Antibody replacements at an interface with TDRD12

The target is the putative ATP-dependent RNA helicase TDRD12 of Bombyx mori.

Target sequence, whose residues carry no prefix: LSKPKICWSQNKNTVKLKILIAGIEDYKLKIEDRAVAFSANHCDVEYGFKLELYGVVDVNKSRHSNKGQYVLVTMTKLMCRNWLALT

Starting antibody Fv, numbered sequentially along its heavy (H:) and light (L:) chains: VH: QVQLVQSGAEVKKPGASVKVSCKAFGYTFTDYYMHWVRQAPGQGLEWVGWINPDSGGTNYAQKFQGRVTMTRDTSISTAYMELSRLRSDDTAVYYCARYDEYFDWGAFDIWGQGTMVTVSS VL: DIQMTQSPSSVSASVGDRVTIACRASQDISSYLNWYQQRPGKAPQLLIYAASSLQSGVPSRFSGSGSGTDFTLTINSLQPEDFATYYCQQYDSFPLTFGGGTKLEIK

Folding the sequences together gives this model.
Amino acid sequence: LSKPKICWSQNKNTVKLKILIAGIEDYKLKIEDRAVAFSANHCDVEYGFKLELYGVVDVNKSRHSNKGQYVLVTMTKLMCRNWLALT
Amino acid sequence: QVQLVQSGAEVKKPGASVKVSCKAFGYTFTDYYMHWVRQAPGQGLEWVGWINPDSGGTNYAQKFQGRVTMTRDTSISTAYMELSRLRSDDTAVYYCARYDEYFDWGAFDIWGQGTMVTVSS
Amino acid sequence: DIQMTQSPSSVSASVGDRVTIACRASQDISSYLNWYQQRPGKAPQLLIYAASSLQSGVPSRFSGSGSGTDFTLTINSLQPEDFATYYCQQYDSFPLTFGGGTKLEIK
């Protein structure tokens, strides 16, 4: 099971996670209060990970989309403050 | 000076193939995805696909899947788009465009001058 | 696919006028919207990215606004060089899609 490269950024309200897989057609992504899980099959490679997040997110105000060159996950923080790390 | 320079106009018959080139100047070719966008006469813009010049990886809009092939030659900083089994509704100006991005934003900041491809019997 | 609908398809205006052009997405695209200007016979040029950010070198009479599904391009005090076709383009989700264009003509 391969772990894709990721990068992230934040502001006080939001954590954005880029999952660096280009040209993906299908993926599964689950956002929980303090975790995010990803899985996909792409070019005969199985990708997956689960991250335990530093802080708590509002699942109902979080989203994700396939931007073509990567998958973007946008998570709304429950508490409007900067995190010290992603996890 | 950043620019993209495309090959000249082509006239083709239905069923033929066309290969358009796009040479990059003034920036590191492998640092930016190259996209192709077409525009039929008097019509709007239609996204065709992209190539990652570093890896050679590609992704195509569904309507072109199976008919389009995007390649590149990094030694001369040139991207190519080949469209096969041409039909009259493939008549369009074909643009290459550099996709510039910063984290989660992105845009076509540099466009080639366009290559007119005319498909007529 | 995300459909982008522009209105109006064309507009006639005079130099000095204020013009607004609308773009609607078929689903929420946050602020992942760009605007391009295409003068006759020329390639498109980037005007605005991220819904409201002006590209370097673009005059301040251009502005963009909107989020979610409804977006607007505004040109204040129209100049002769602004007569062109304008396209919105979403980059929230693959595949990338453009609006149908709005042609701005001199009255």

All structures and outcomes here come from computation, not from experiment.

1. The binder is altered by H:N59K+H:F103W, and its predicted grip stays about the same. The lysine keeps the asparagine's contact with target G23, adding a hydrogen bond to that backbone and a salt bridge to E25. The tryptophan lies against target C7, W8, S9 and K18, as the phenylalanine does, but leaves K16. H:H35 and H:Y99 lose Q69, which may offset the gains. The starting design remains the incumbent, the best so far.

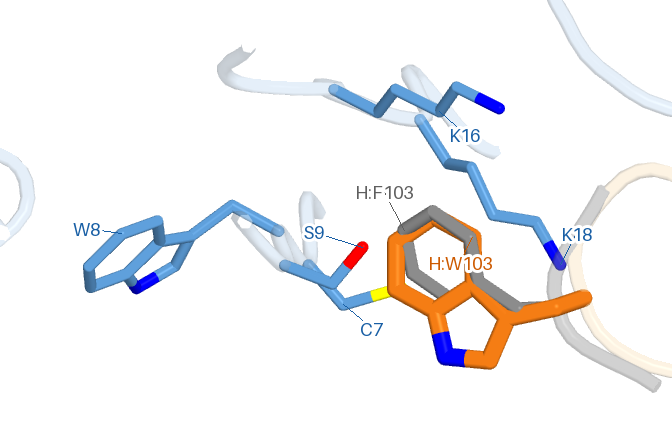
H:F103W beside target C7, W8, S9, K16 and K18, with the old side chain gray, the new orange and target residues blue. Each close-up shows one of several predicted models, with close polar atoms joined by dashes; the text counts only contacts that most of the models share.

2. With H:G57Y+H:F103W, the modelled association seems to hold. The tyrosine, like the glycine it replaces, finds no lasting partner, while the tryptophan reproduces the phenylalanine's contacts. The larger rings apparently add little here, and the incumbent stays.

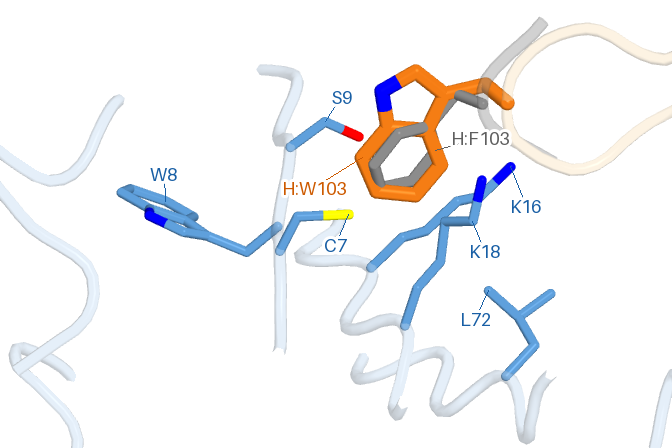
H:F103W with target C7, W8, S9, K16, K18 and L72.

3. Predicted affinity after H:F103W+H:W105Y is essentially unchanged. H:W103 extends to target L72, but its backbone no longer hydrogen-bonds to K18 and Y70, suggesting a trade of polar contact for packing. Neither ring at H:105 engages the target steadily. The variant is set aside.

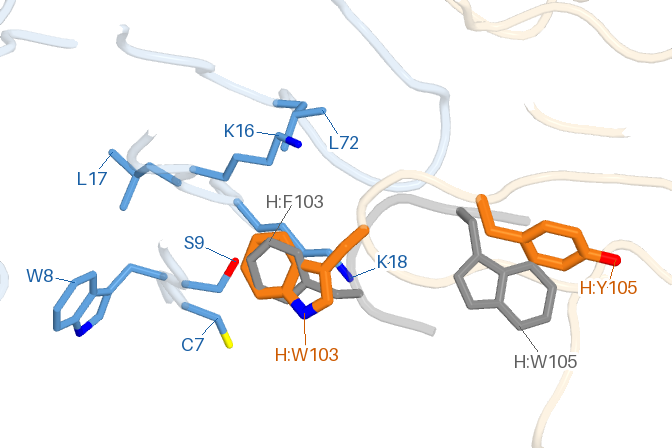
H:F103W+H:W105Y with target C7 to S9, K16 to K18 and L72.

4. Variant H:Y102D+H:F103W has a computed affinity similar to the incumbent's. Where the tyrosine has no steady partner, the aspartate pairs with positively charged target K18. H:W103 again reaches L72 and loses its backbone hydrogen bonds, which may cancel the benefit of the salt bridge. Nothing is carried forward.

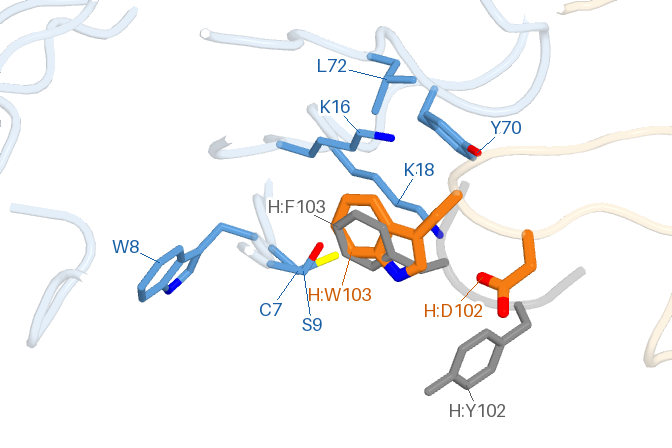
H:Y102D+H:F103W with target residues including W8, K16, K18 and Y70.

5. The binder receives H:G57Y+H:N59K+H:F103W, and its predicted grip tightens. The tyrosine now rests on target A22 and G23, supplying a surface that glycine lacks. The lysine bonds to the G23 backbone and pairs with E25, while H:W103 preserves the phenylalanine's contacts. Variants 1 and 2, lacking the tyrosine and lysine respectively, show no gain, so these residues appear to cooperate on the same target loop. The tryptophan's own share is unknown. All three enter the new incumbent.

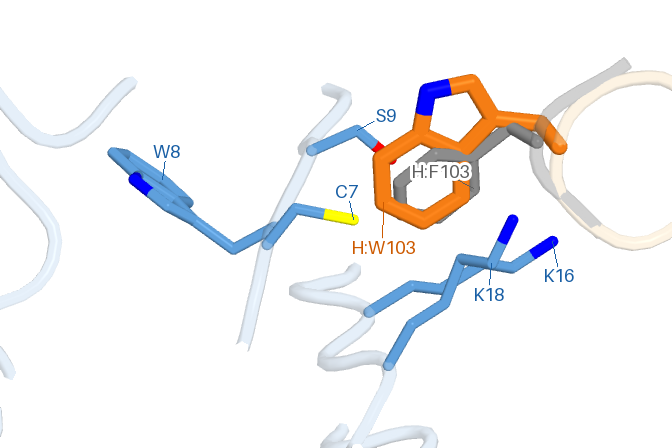
H:F103W against target C7, W8, S9, K16 and K18.

6. With H:W50Q+H:Y57T+H:E101D+L:S30K, the modelled association seems to deteriorate sharply. In the incumbent, H:W50 covers target G68 and Q69, H:Y57 covers A22 and G23, H:E101 hydrogen-bonds to Q69, and L:S30 grazes R63. The variant cannot be placed reliably on the target, so its contacts are unknown. Losing both aromatic surfaces is a plausible cause, though no replacement is isolated. The incumbent stands.

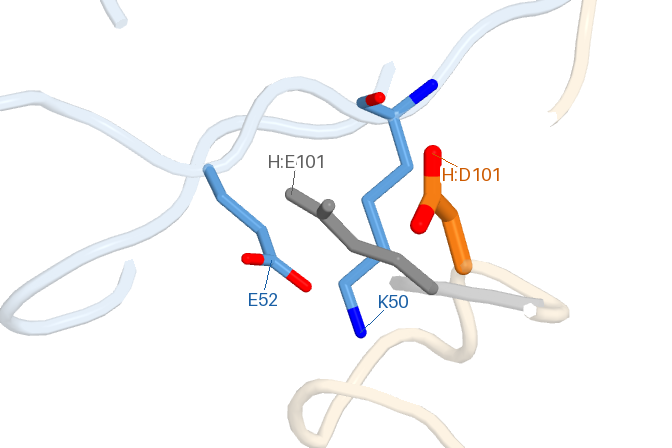
H:E101D with target K50 and E52, the old binder superimposed on the new pose.

7. Expected affinity after H:W50V+H:K59N+L:F94L is greatly reduced. The small valine loses the tryptophan's contact with target G68 and Q69, and the shorter, neutral asparagine gives up G23 and E25. The leucine retains the main-chain bond to N66 and still touches G68. This points toward the heavy-chain losses, particularly as variant 6 also removes H:W50, but does not clear the leucine. None is kept.

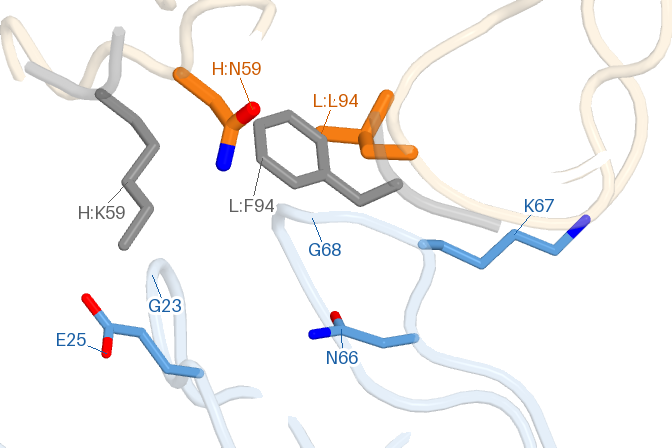
H:K59N+L:F94L with target G23, E25, N66, K67 and G68.

8. Variant H:D54N+H:Y99W+H:Y102D+H:W105F+L:L96Y has slightly higher predicted affinity than the incumbent. L:Y96 hydrogen-bonds to the backbone of target K67, which leucine's hydrocarbon side chain cannot do. H:W99 only brushes Q69, like the tyrosine before it, and the other replaced positions have no stable contact before or after. The new bond may outweigh contacts lost by H:E101 and H:D104, but credit belongs to the group, which is carried forward whole.

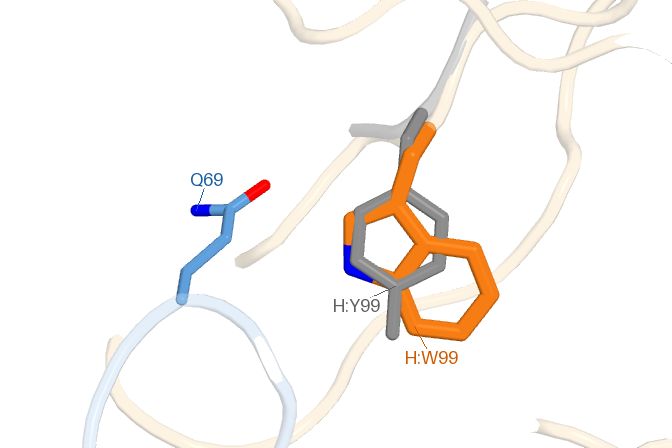
H:Y99W with target Q69.

9. The binder is altered by L:D28W, leaving its computed grip much as it was. The hydrogen bond to target R63 comes from the binder's backbone and survives the replacement, and the indole adds packing against that arginine. Meanwhile L:D92 loses a hydrogen bond to S65. Either side chain seems acceptable at L:28, and the aspartate stays.

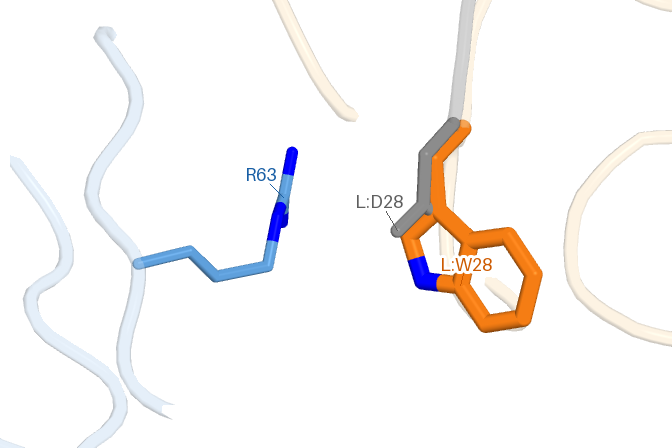
L:D28W beside target R63.

10. With H:D31G+H:M34L+H:H35E, the predicted association seems to hold. The glutamate hydrogen-bonds to target Q69, which the histidine no longer does in the incumbent, while H:31 and H:34 remain unengaged. H:W50 shifts from G68 and Q69 to A22, and H:Y57 loses A22, so contacts appear to be redistributed without net benefit. The incumbent is retained.

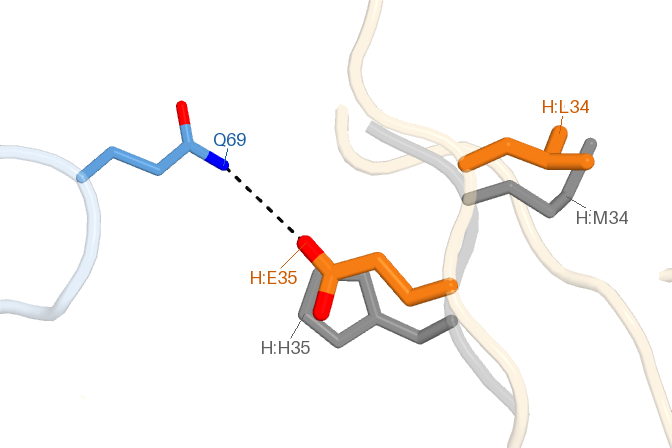
H:M34L+H:H35E with target Q69.

11. Modelled affinity after H:D31G+H:N54D is slightly improved. Neither position touches the target consistently, before or after, and H:W50 loses its contact with Q69, so the contacts do not explain the gain. An indirect effect on loop shape or charge distribution is possible. The new incumbent carries H:G31 and regains the original H:D54.

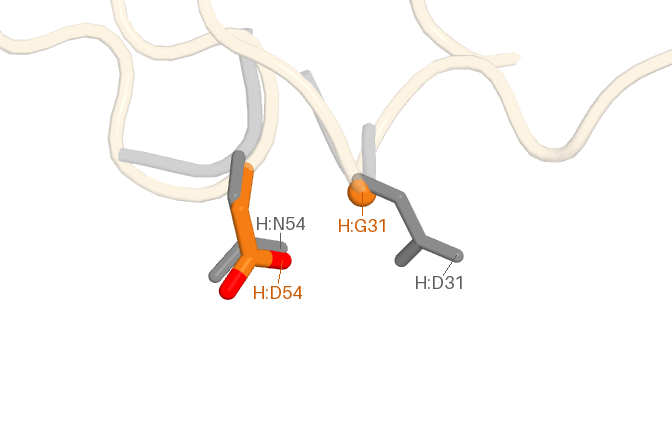
H:D31G+H:N54D, with no target residue near enough to draw.

12. Variant H:D54N+H:G106E is similar to the incumbent in predicted affinity. Unlike the glycine, the glutamate reaches the target, forming a salt bridge with K67 and both bonding to and lying against Y70. H:54 stays out of contact. However, the H:W103 backbone loses its hydrogen bonds to K18 and Y70, so the new interactions may merely substitute for old ones. Neither replacement is adopted.

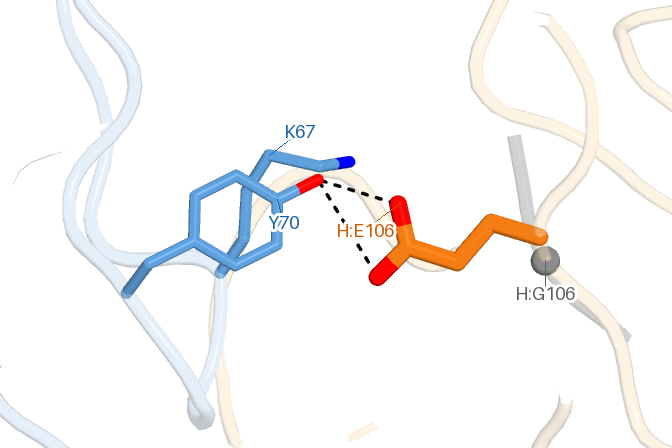
H:G106E with target K67 and Y70.

13. The binder takes H:D54N+H:K59R, and its expected grip is about the same. Arginine keeps the positive charge and touches target G23, but lacks the lysine's bond to that backbone and its salt bridge to E25. H:54 still has no partner. New links from H:Y57 to G23 and from L:D28 to R63 may compensate. The incumbent continues.

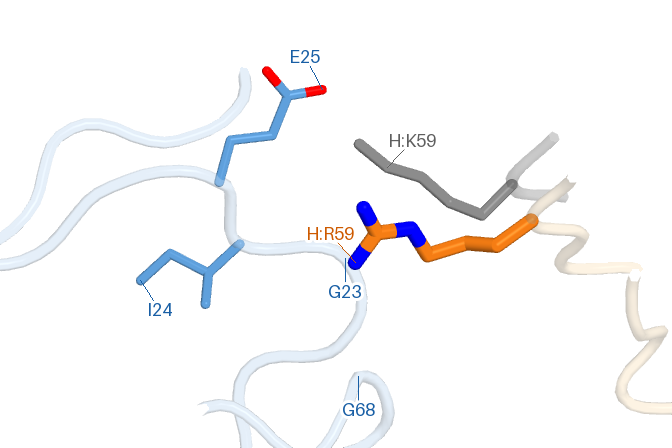
H:K59R with target G23, I24, E25 and G68.

14. With H:D54N+H:G106A, the computed association seems to deteriorate. Neither position has a steady target contact in either form, yet H:W103 loses its backbone bonds to K18 and Y70 while gaining contact with L17 and L72. Both replacements of H:G106 coincide with this loss. Glycine may therefore support the loop's shape, with alanine lacking the glutamate's compensating interactions. H:D54N could also contribute, and both are dropped.

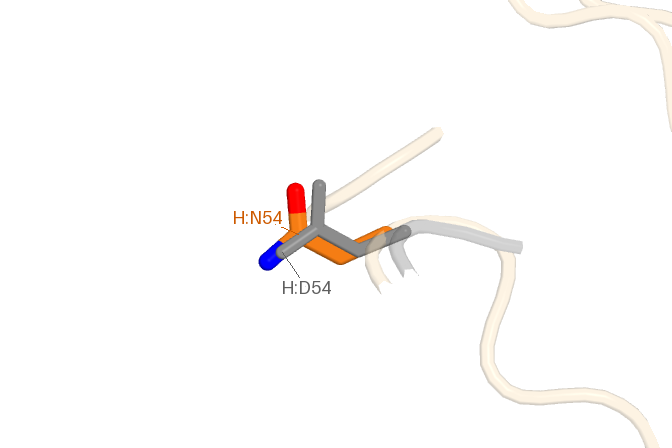
H:D54N, with no target residue within drawing range.

15. Predicted affinity after H:D54N+L:A50W is reduced. Old and new residues alike lack lasting target contacts. Elsewhere, L:Y32 loses target L72, and the backbone bonds from L:D28 to R63 and from H:W103 to K18 disappear. The bulky tryptophan may disturb neighboring loops, though its effect is not separated from that of H:D54N. The incumbent is unchanged.

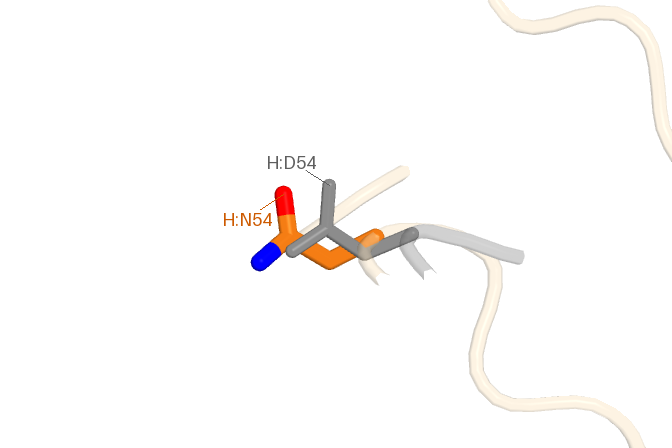
H:D54N, too far from the target for any of its residues to appear.

16. Variant H:Y33W+L:S93W has higher modelled affinity than the incumbent. H:W33 keeps the tyrosine's contact with target Q69 and also spans to A22. Where the serine only skims S65 and N66, L:W93 settles against both and reaches Y27. The broad indole rings plausibly cover surface that the smaller residues leave open, although their separate contributions are unknown. The pair joins the incumbent.

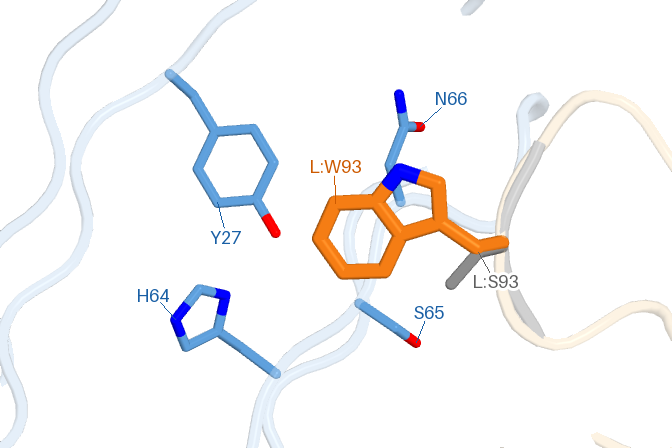
L:S93W with target Y27, H64, S65 and N66.

17. The binder is altered by H:W33Y+H:D54E+L:W93S, and its predicted grip loosens. The restored tyrosine loses target A22, and the serine loses Y27 and close contact with S65 and N66. The glutamate, like the aspartate, has no steady partner. The reversal supports the value of the tryptophan pair, although H:D54E may play a part. The incumbent stays.

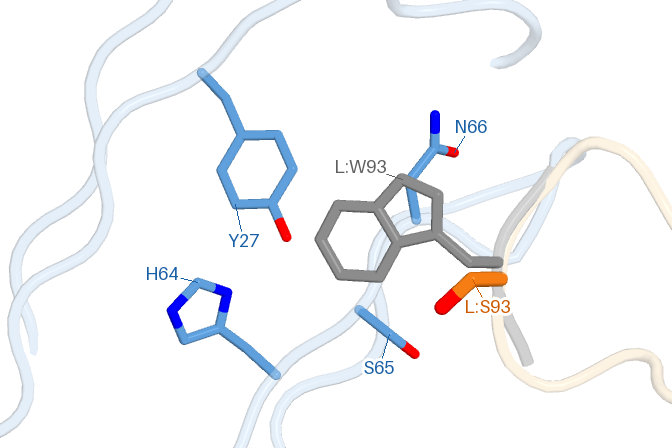
L:W93S with target Y27, H64, S65 and N66.

The best design overall is variant 16, which has a confidently modelled interface and is predicted to bind far better than the start. It carries H:D31G+H:Y33W+H:G57Y+H:N59K+H:Y99W+H:Y102D+H:F103W+H:W105F+L:S93W+L:L96Y.

Final sequence: VH: QVQLVQSGAEVKKPGASVKVSCKAFGYTFTGYWMHWVRQAPGQGLEWVGWINPDSGYTKYAQKFQGRVTMTRDTSISTAYMELSRLRSDDTAVYYCARWDEDWDFGAFDIWGQGTMVTVSS VL: DIQMTQSPSSVSASVGDRVTIACRASQDISSYLNWYQQRPGKAPQLLIYAASSLQSGVPSRFSGSGSGTDFTLTINSLQPEDFATYYCQQYDWFPYTFGGGTKLEIK

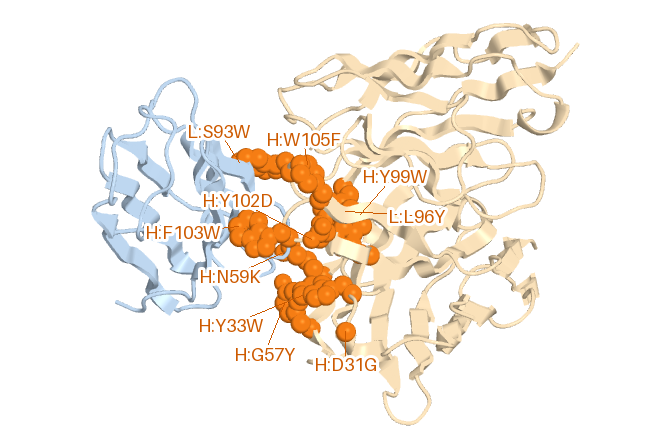
The whole final complex, with the target pale blue, the binder pale orange and side chains that differ from the start as orange spheres.

The predictions favor broad aromatic side chains over this target's loops and adjoining strands: H:W33 on A22 and Q69, H:W50 on G68 and Q69, H:Y57 on A22, and L:W93 on Y27, S65 and N66. Alongside H:Y57 they favor a long, positive residue at H:59, where lysine reaches G23 and E25 and arginine appears tolerated. The strand surface of C7, W8, S9, K16 and K18 accepts either phenylalanine or tryptophan at H:103.

Polar contacts complete the modelled interface. Acidic H:D104 and L:D92 pair with target K16 and R63 respectively, and H:E101 bonds to Y70. Tyrosines L:Y32, L:Y91 and L:Y96 surround K67, while the backbones of L:D28 and L:F94 bond to R63 and N66.

The predictions disfavor combinations that shrink H:W50 along with H:Y57 or H:K59, or that remove the tryptophans at H:33 and L:93. They also caution against added bulk that finds no partner, as with alanine at H:106 or tryptophan at L:50. A new salt bridge or hydrogen bond does not by itself ensure better predicted binding, so each is best weighed against the contacts lost elsewhere.